Designing a nanobody against a bacterial glutaredoxin domain

The surface covered by this nanobody was rich in arginine. It took in a loop carrying an exposed leucine, the neighbouring helix with its proline and aromatic rings, and a short strand running into a strongly basic loop. The target was a glutaredoxin domain-containing protein from an Actinomycetota bacterium.

The target sequence was: MSDVTVYSTRLCPYCFQARRLLRRHGVEWEEHRLSRRSRERLAELSQGGRTFPQVLIDGRSVGGFAELRGLDRDGTLRQMLGRA

The starting nanobody was: QVQLVESGGGSVQAGGSLRLSCVASGDTDSINEFGWFRQAPGKEREGVAALDTSDGNAYYADSVKGRFTVSLDNAKNTVYLQMNSLKPEDTALYYCAASTGDDEEVPDTDEGIYWGQGTQVTVSA

The two are predicted to dock like this:
């Protein structure tokens, strides 16, 4: 079972889309909400991410929502989560 | 501590435009972000746009990018949502939101988030 972590912020439109996408795969995730002003902390926690949200699977950053969506569209995300 | 009042909603045909306004009052100096959200009947509330007051950066949901623009008039404490090329799927109750706080981390709760009453946007085919 994969560990999924999301770094998000409160009023972030892409964060809502990321959560909806993850729910569609039936996974639970750990979520940490940061201020948008915490960009250096975000980069440290997400291995270089500079935008919200940032998603990690098994401790590795997959990037933001655009990257997550790309992995979903080509079926890679399902394989990473063990849902294939 | 912060009050938000939306206006500008209404009915329009597909392809039309509307501009929503949200006037903030109260402790407005504490606001560090504005957002627009929407909720259609039977659906979850979804984020539409956000504006960071410190650097002016705006963020949009993919479904509205290129069609919607958020802006802020600091002198009037008013945030706007310009909605162009409207589609029937944009029909929803639109909410203005504001977030306060200076902390590096925000709570896992809705503390420090303020909501308006919502303004209805209806787009007919």
């Amino acid at each position: 079972m994969s560990d999924v972590t999301v770094y998000s912020t409160r009023l972030c439109p892409y964060c809502f889309q990321a959560r909806r996408l993850l729910r569609r795969h039936g996974v639970e995730w750990e979520e940490h909400r940061l201020s948008r002003r915490s960009r250096e902390r975000l980069a440290e926690l997400s291995q270089g991410g500079r935008t919200f949200p940032q998603v990690l699977i098994d401790g590795r950053s997959v990037g933001g929502f655009a990257e997550l969506r790309g992995l979903d569209r080509d079926g890679t995300l399902r394989q990473m989560l063990g849902r294939a | 501590q912060v009050q938000l009042v939306e206006s500008g909603g209404g009915s329009v045909q597909a392809g039309g435009s509307l501009r929503l306004s949200c006037v903030a009052s109260g402790d407005t100096d504490s606001i560090n972000e504005f957002g627009w959200f929407r909720q259609a009947p039977g659906k979850e509330r979804e984020g539409v746009a956000a504006l960071d007051t410190s650097d002016g950066n705006a963020y949009y949901a993919d479904s509205v990018k290129g069609r919607f623009t958020v802006s802020l008039d600091n002198a009037k404490n008013t945030v706007y949502l310009q909605m162009n090329s409207l589609k029937p799927e944009d029909t929803a109750l639109y909410y203005c939101a504001a977030s306060t706080g200076d902390d590096e981390e925000v709570p896992d709760t809705d503390e420090g988030i303020y909501w308006g009453q919502g303004t209805q946007v209806t787009v007919s085919a």

All the structures and binding effects here came from computation, not measurement, and may be mistaken. Numbering runs sequentially along each chain rather than by an antibody scheme.

At the start, the binder's E33, F37, A50, A97 and S99 surrounded target L11, and E33 also formed a salt bridge with target R36. CDR3 ran along target R10 and R33 to S35, while framework D62 reached target Y14 and R69. This was the first template, meaning the best design so far, against which each new design was compared.

The first design, E33N/D108K/G112W, was expected to reduce affinity. It gave no reliable bound structure. In CDR1, asparagine removed the charge that had paired with target R36, while in CDR3 lysine put a positive charge near target R33 and tryptophan added bulk near target R10. Any of these could have been responsible.

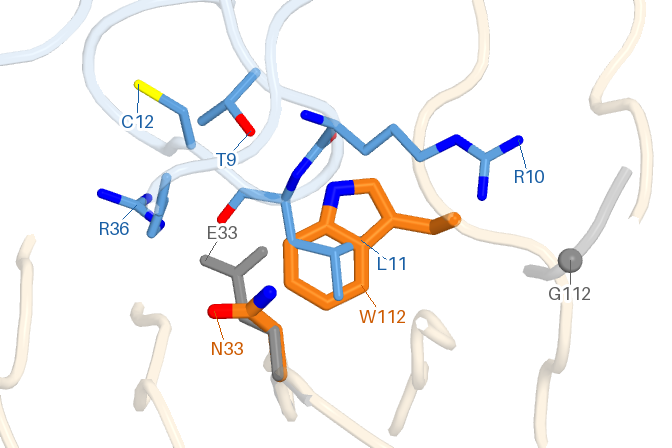
E33N and G112W on the template's pose near target R10, L11 and R36, with old side chains gray, new ones orange and target residues blue. In every panel, a dashed line is a polar contact in that particular model; the text counts only contacts that most of the models share.

With E33G/A98N, predicted affinity was lower. Again the complex could not be modelled with confidence. Binder A98 had only grazed target L11, whereas E33 had touched both L11 and R36. Losing the glutamate was a plausible cause, though it was not tested alone.

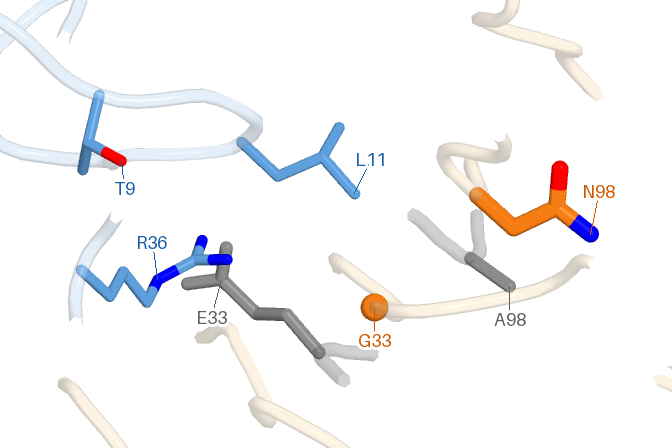
E33G and A98N, with target T9, L11 and R36.

A50S/S99D was expected to enhance affinity, and became the template. In CDR3, D99 kept the serine's contact with target L11 and added a salt bridge to target R10. In CDR2, S50 stayed against target P13 but let go of L11. The new charge pair seemed the likelier benefit, although the mutations came together.

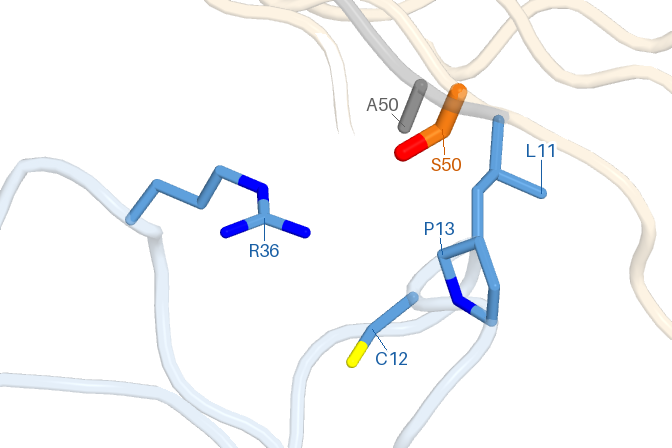
A50S beside target L11, C12, P13 and R36.

Next came S54T/V106I/E111A, for which predicted affinity was higher. The longer I106 kept valine's contacts with target R10 and R33 to S35, and gained a backbone-to-backbone hydrogen bond with R33. Binder A111 retained its hydrogen bond to R10, which came from the backbone and needed no glutamate. In CDR2, T54 and D52 switched from target R37 to R39, and D55 also paired with R39. All three mutations were carried forward.

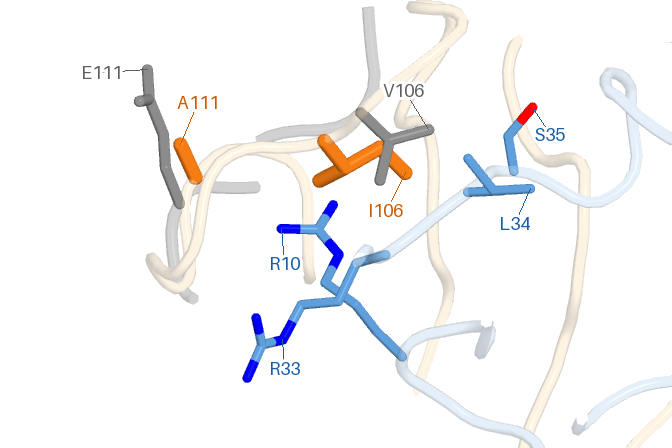
V106I and E111A, with target R10, R33, L34 and S35.

Y59H/D103H/D110G was expected to reduce affinity sharply. Binder H59 formed a hydrogen bond with target R36 but lost the tyrosine's contact with P13, and H103 settled against target S35. Neither aspartate had made much contact, but removing both may have weakened the general attraction to this basic surface. The template stayed.

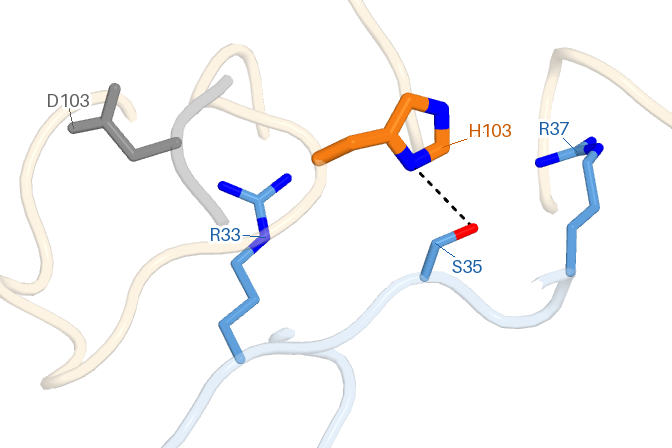
D103H near target R33, S35 and R37, with the old binder laid onto the new pose.

For N32Q/T54Y/T109G, predicted affinity fell. Each position gave something up. Binder Q32 no longer rested on target R37, Y54 lost threonine's hydrogen bond to target R39, and G109 lost the backbone hydrogen bond to target R10, perhaps because glycine loosened the loop.

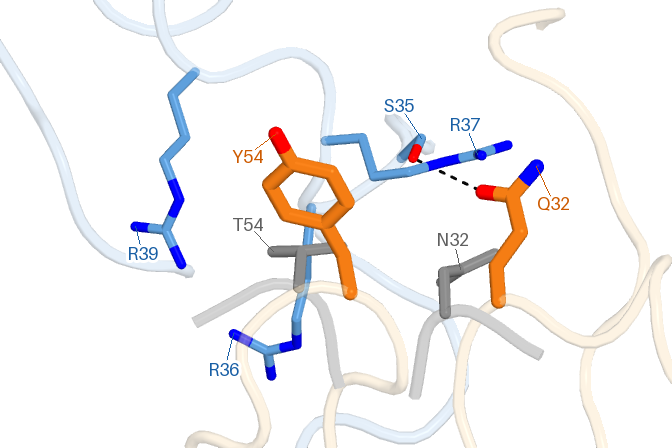
N32Q and T54Y, with target S35, R36, R37 and R39.

The single mutation I31A in CDR1 was expected to enhance affinity, and joined the template. Both isoleucine and alanine merely brushed target R37, so direct contact did not explain the gain. Elsewhere, binder N32 reached target S35, T54 met R37 and E104 formed a salt bridge with R41, suggesting a small adjustment of the loops.

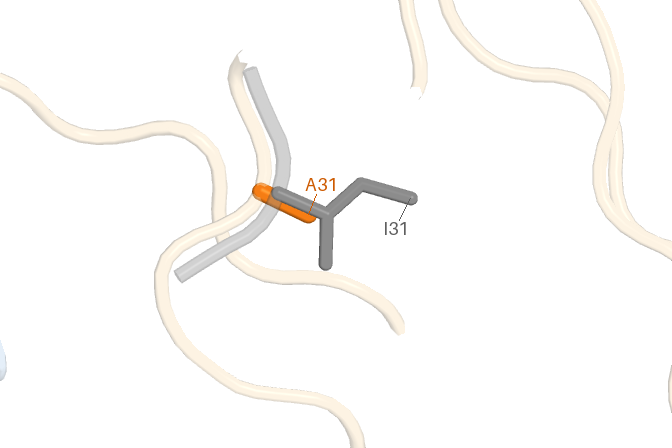
I31A, with no target residue close enough to be drawn.

S50M/D99V/E104W gave much lower predicted affinity. No dependable pose emerged. The mutations removed the salt bridges from binder D99 to target R10 and from E104 to target R41, and put a long methionine where a small serine had sat against target P13. Both lost charge and crowding were possible causes.

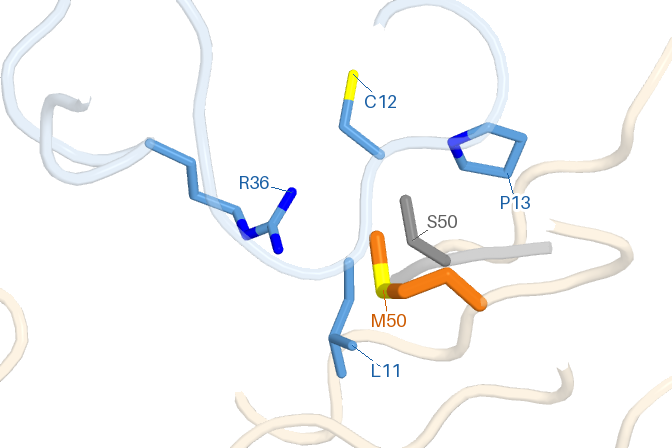
S50M beside target L11, C12, P13 and R36.

S30G/G35K/D108N was also expected to reduce affinity greatly. Its placement on the target was uncertain. In the template, the backbone of S30 had hydrogen bonded to target R37, and D108 had formed a salt bridge with target R33, which asparagine could not preserve. Lysine at binder position 35 added bulk and charge close to target L11, where there may have been no room.

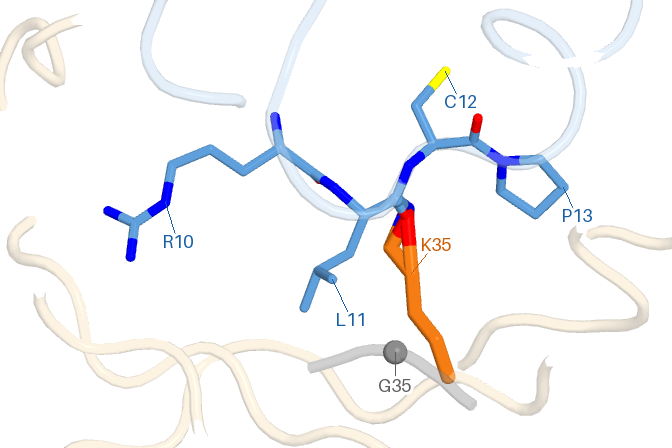
G35K near target R10, L11, C12 and P13.

With N32K/S50A/I106V, predicted affinity dropped a long way. There was no trustworthy complex to inspect. Binder N32 had lain along target S35 to R37 and hydrogen bonded to the backbone of R36, S50 had touched P13, and I106 had paired with the backbone of R33. Two mutations simply restored starting residues, so they may have undone earlier gains, but their share could not be separated from the lysine's.

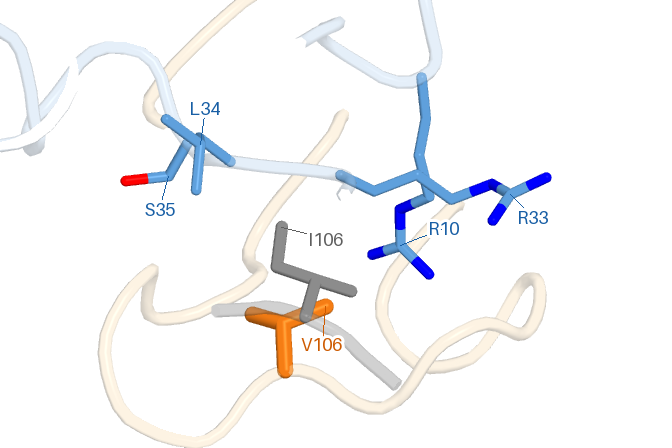
I106V on the template's pose, with target R10, R33, L34 and S35.

D52V/D103L/E105Q was expected to reduce affinity substantially. The binder shifted on the target. Its V52 lost the aspartate's contact with target R36 and salt bridge to R39, Q105 lost the hydrogen bond to target H32, and L103 stayed peripheral. A new salt bridge from framework E44 to target R20 apparently did not make up for removing three acids.

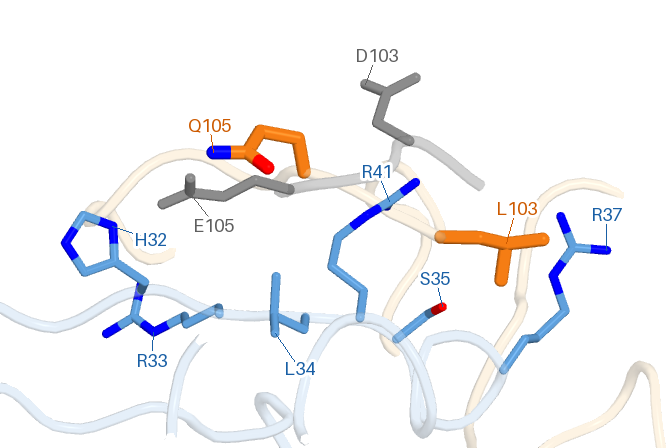
E105Q and D103L, with target H32 to S35, R37 and R41.

Predicted affinity for Y59A/D99Y/E104Q was far lower. The model found no convincing way to dock it. Alanine removed the ring that had leaned on target R36, and the other mutations removed the charges facing target R10 and R41. Glutamine kept glutamate's size at binder position 104 but could not form its salt bridge.

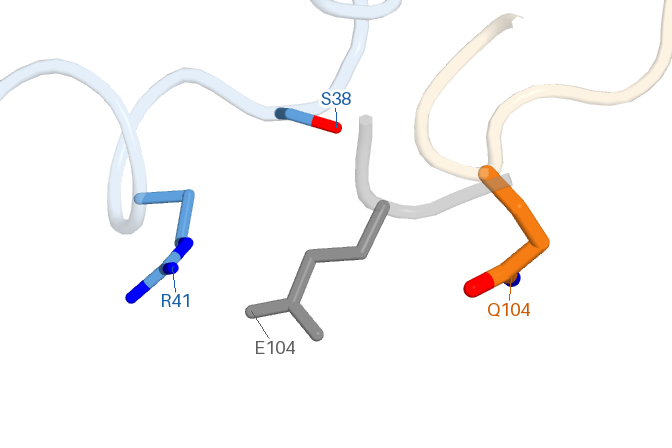
E104Q, with target S38 and R41.

N32K/T109N was expected to reduce affinity by a wide margin. Neither new side chain found a lasting partner. Binder K32 gave up asparagine's hold on target S35 to R37, and N109 lost the backbone hydrogen bond to target R10. The salt bridge between binder D52 and target R39 went as well.

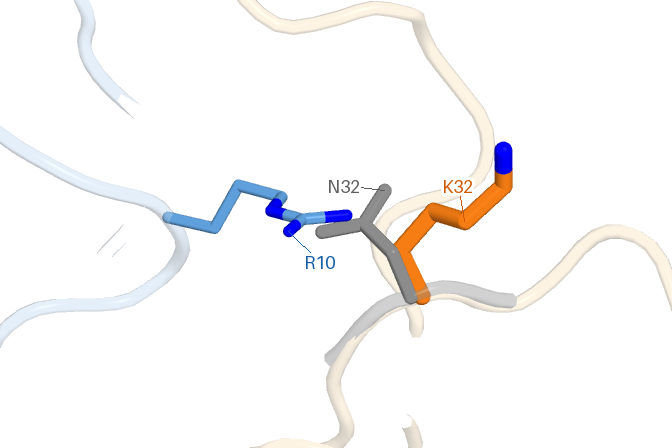
N32K, with target R10 drawn and the old binder laid onto the new pose.

D52Y/E104L/E105T left predicted affinity much lower. The pose moved, with binder Y52 now against target S35 and T105 over at target E30 and E31. The salt bridges from D52 to target R39 and from E104 to R41 were gone. Once more, stripping acids from the loops seemed to cost the binder its alignment with the basic patch.

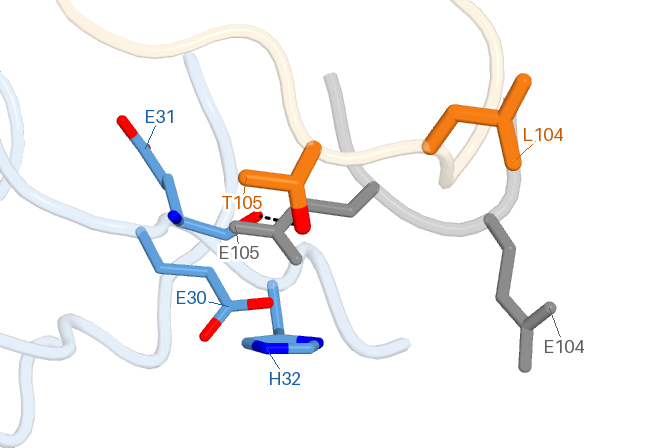
E105T and E104L near target E30, E31 and H32, with the old binder laid onto the new pose.

F34R/D55S/A97S was expected to reduce affinity. Binder S97 still touched target L11, and the binder's new R34 remained as marginal to the interface as the phenylalanine had been. The clearest loss was in CDR2, where S55 gave up the salt bridge to target R39 and neighbouring T54 came away from R36 and R37. The template still stood.

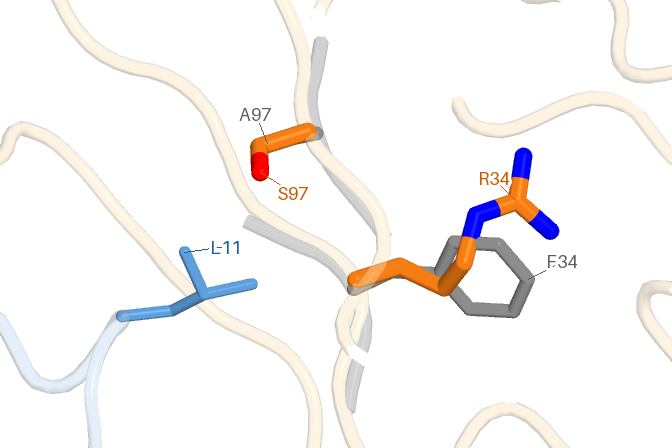
A97S and F34R, with target L11.

With N32K/P107S/T109N, predicted affinity rose, and this became the template. Binder K32 now rested on target R37, while N109 held the backbone hydrogen bond to target R10 and added a hydrogen bond to target R33. Binder D52 paired with R37 in place of R39. The design differed from the much poorer N32K/T109N only by P107S, so that mutation made the difference in this background. Since S107 had no persistent target contact, removing proline's constraint probably let CDR3 settle differently.

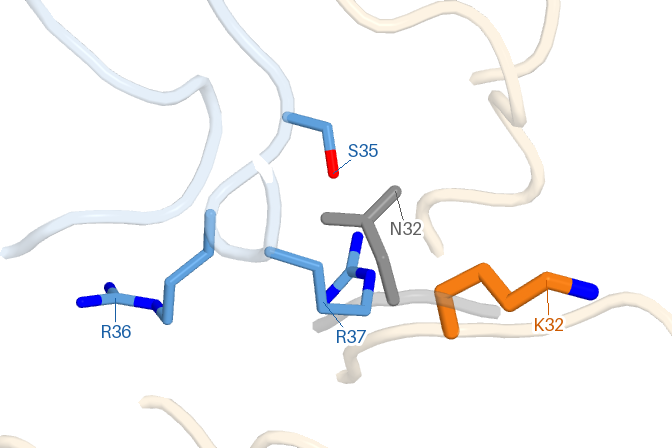
N32K, with target S35, R36 and R37.

A31I left predicted affinity about the same, and was not kept. Neither residue held a contact with the target. The earlier advantage of alanine therefore seemed to depend on the surrounding sequence, which now had lysine next door.

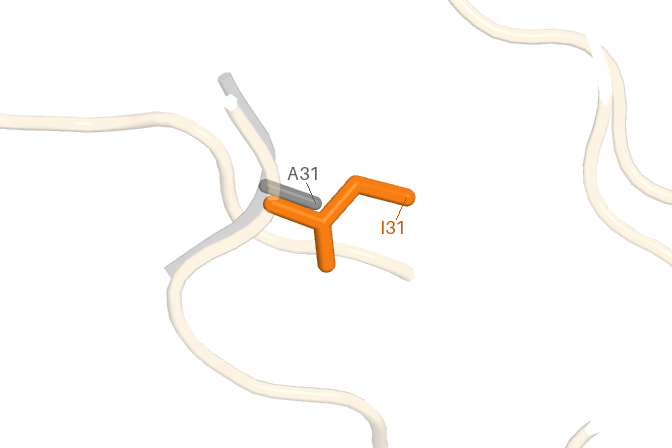
A31I, with no target residue near enough to be shown.

E33G/I106T/A111S was expected to reduce affinity heavily. No reliable pose remained. Glycine removed the binder side chain spanning target L11 and R36, and threonine put a smaller, polar group where isoleucine had lain against target R10, R33 and L34. Position 111 had bonded through its backbone, making serine a less obvious suspect.

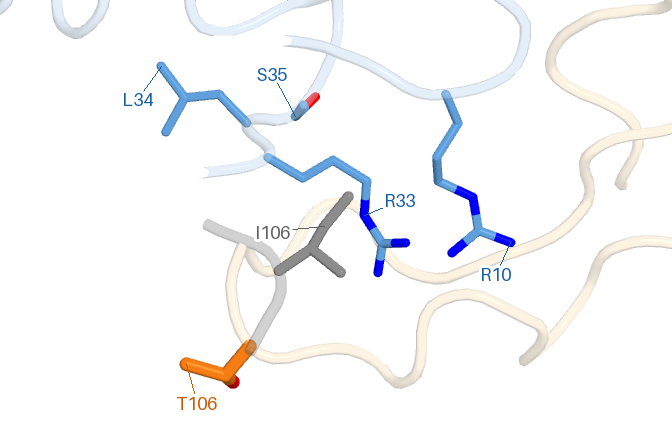
I106T, with target R10, R33, L34 and S35.

The best design overall was thus the template carrying I31A/N32K/A50S/S54T/S99D/V106I/P107S/T109N/E111A. Its predicted affinity was far higher than at the start, and its interface was modelled with confidence.

Its sequence was: QVQLVESGGGSVQAGGSLRLSCVASGDTDSAKEFGWFRQAPGKEREGVASLDTTDGNAYYADSVKGRFTVSLDNAKNTVYLQMNSLKPEDTALYYCAADTGDDEEISDNDAGIYWGQGTQVTVSA

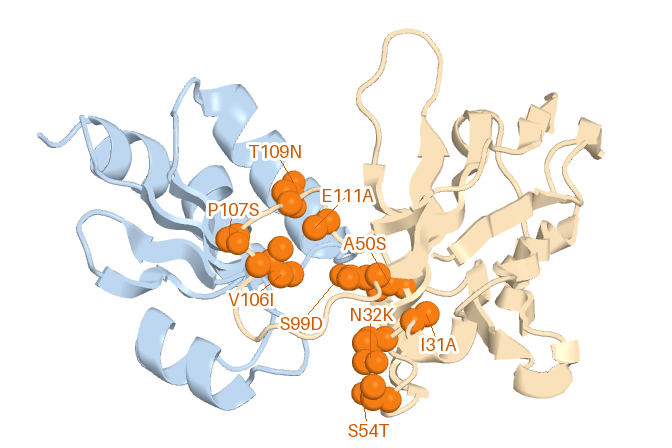
The final complex, with the target pale blue, the binder pale orange and side chains that differ from the start as orange spheres.

Taken together, the predictions favored acids facing the target's arginines: binder E33 at R36, D52 at R37 or R39, D99 at R10, and E104 and E105 near S35, S38 and R41. Framework E44, E46 and D62 added salt bridges to target R23, R20 and R69, though they were never varied. Around target L11 and P13, the favored arrangement combined the binder's aromatic F37 and Y59 and aliphatic I113 with small residues at 35, 50 and 97. Along the target's strand it used hydrophobic I106 and polar N109, the latter only together with serine in place of proline at 107. Alanine sufficed at binder position 111, where the backbone did the bonding.

The predictions disfavored removing those loop acids, adding bulk beside target L11, and making binder position 106 smaller or polar. Most mutations came in groups, so these preferences remained inferences, and positions 31, 32 and 109 showed that the same residue could fare differently as its neighbours changed.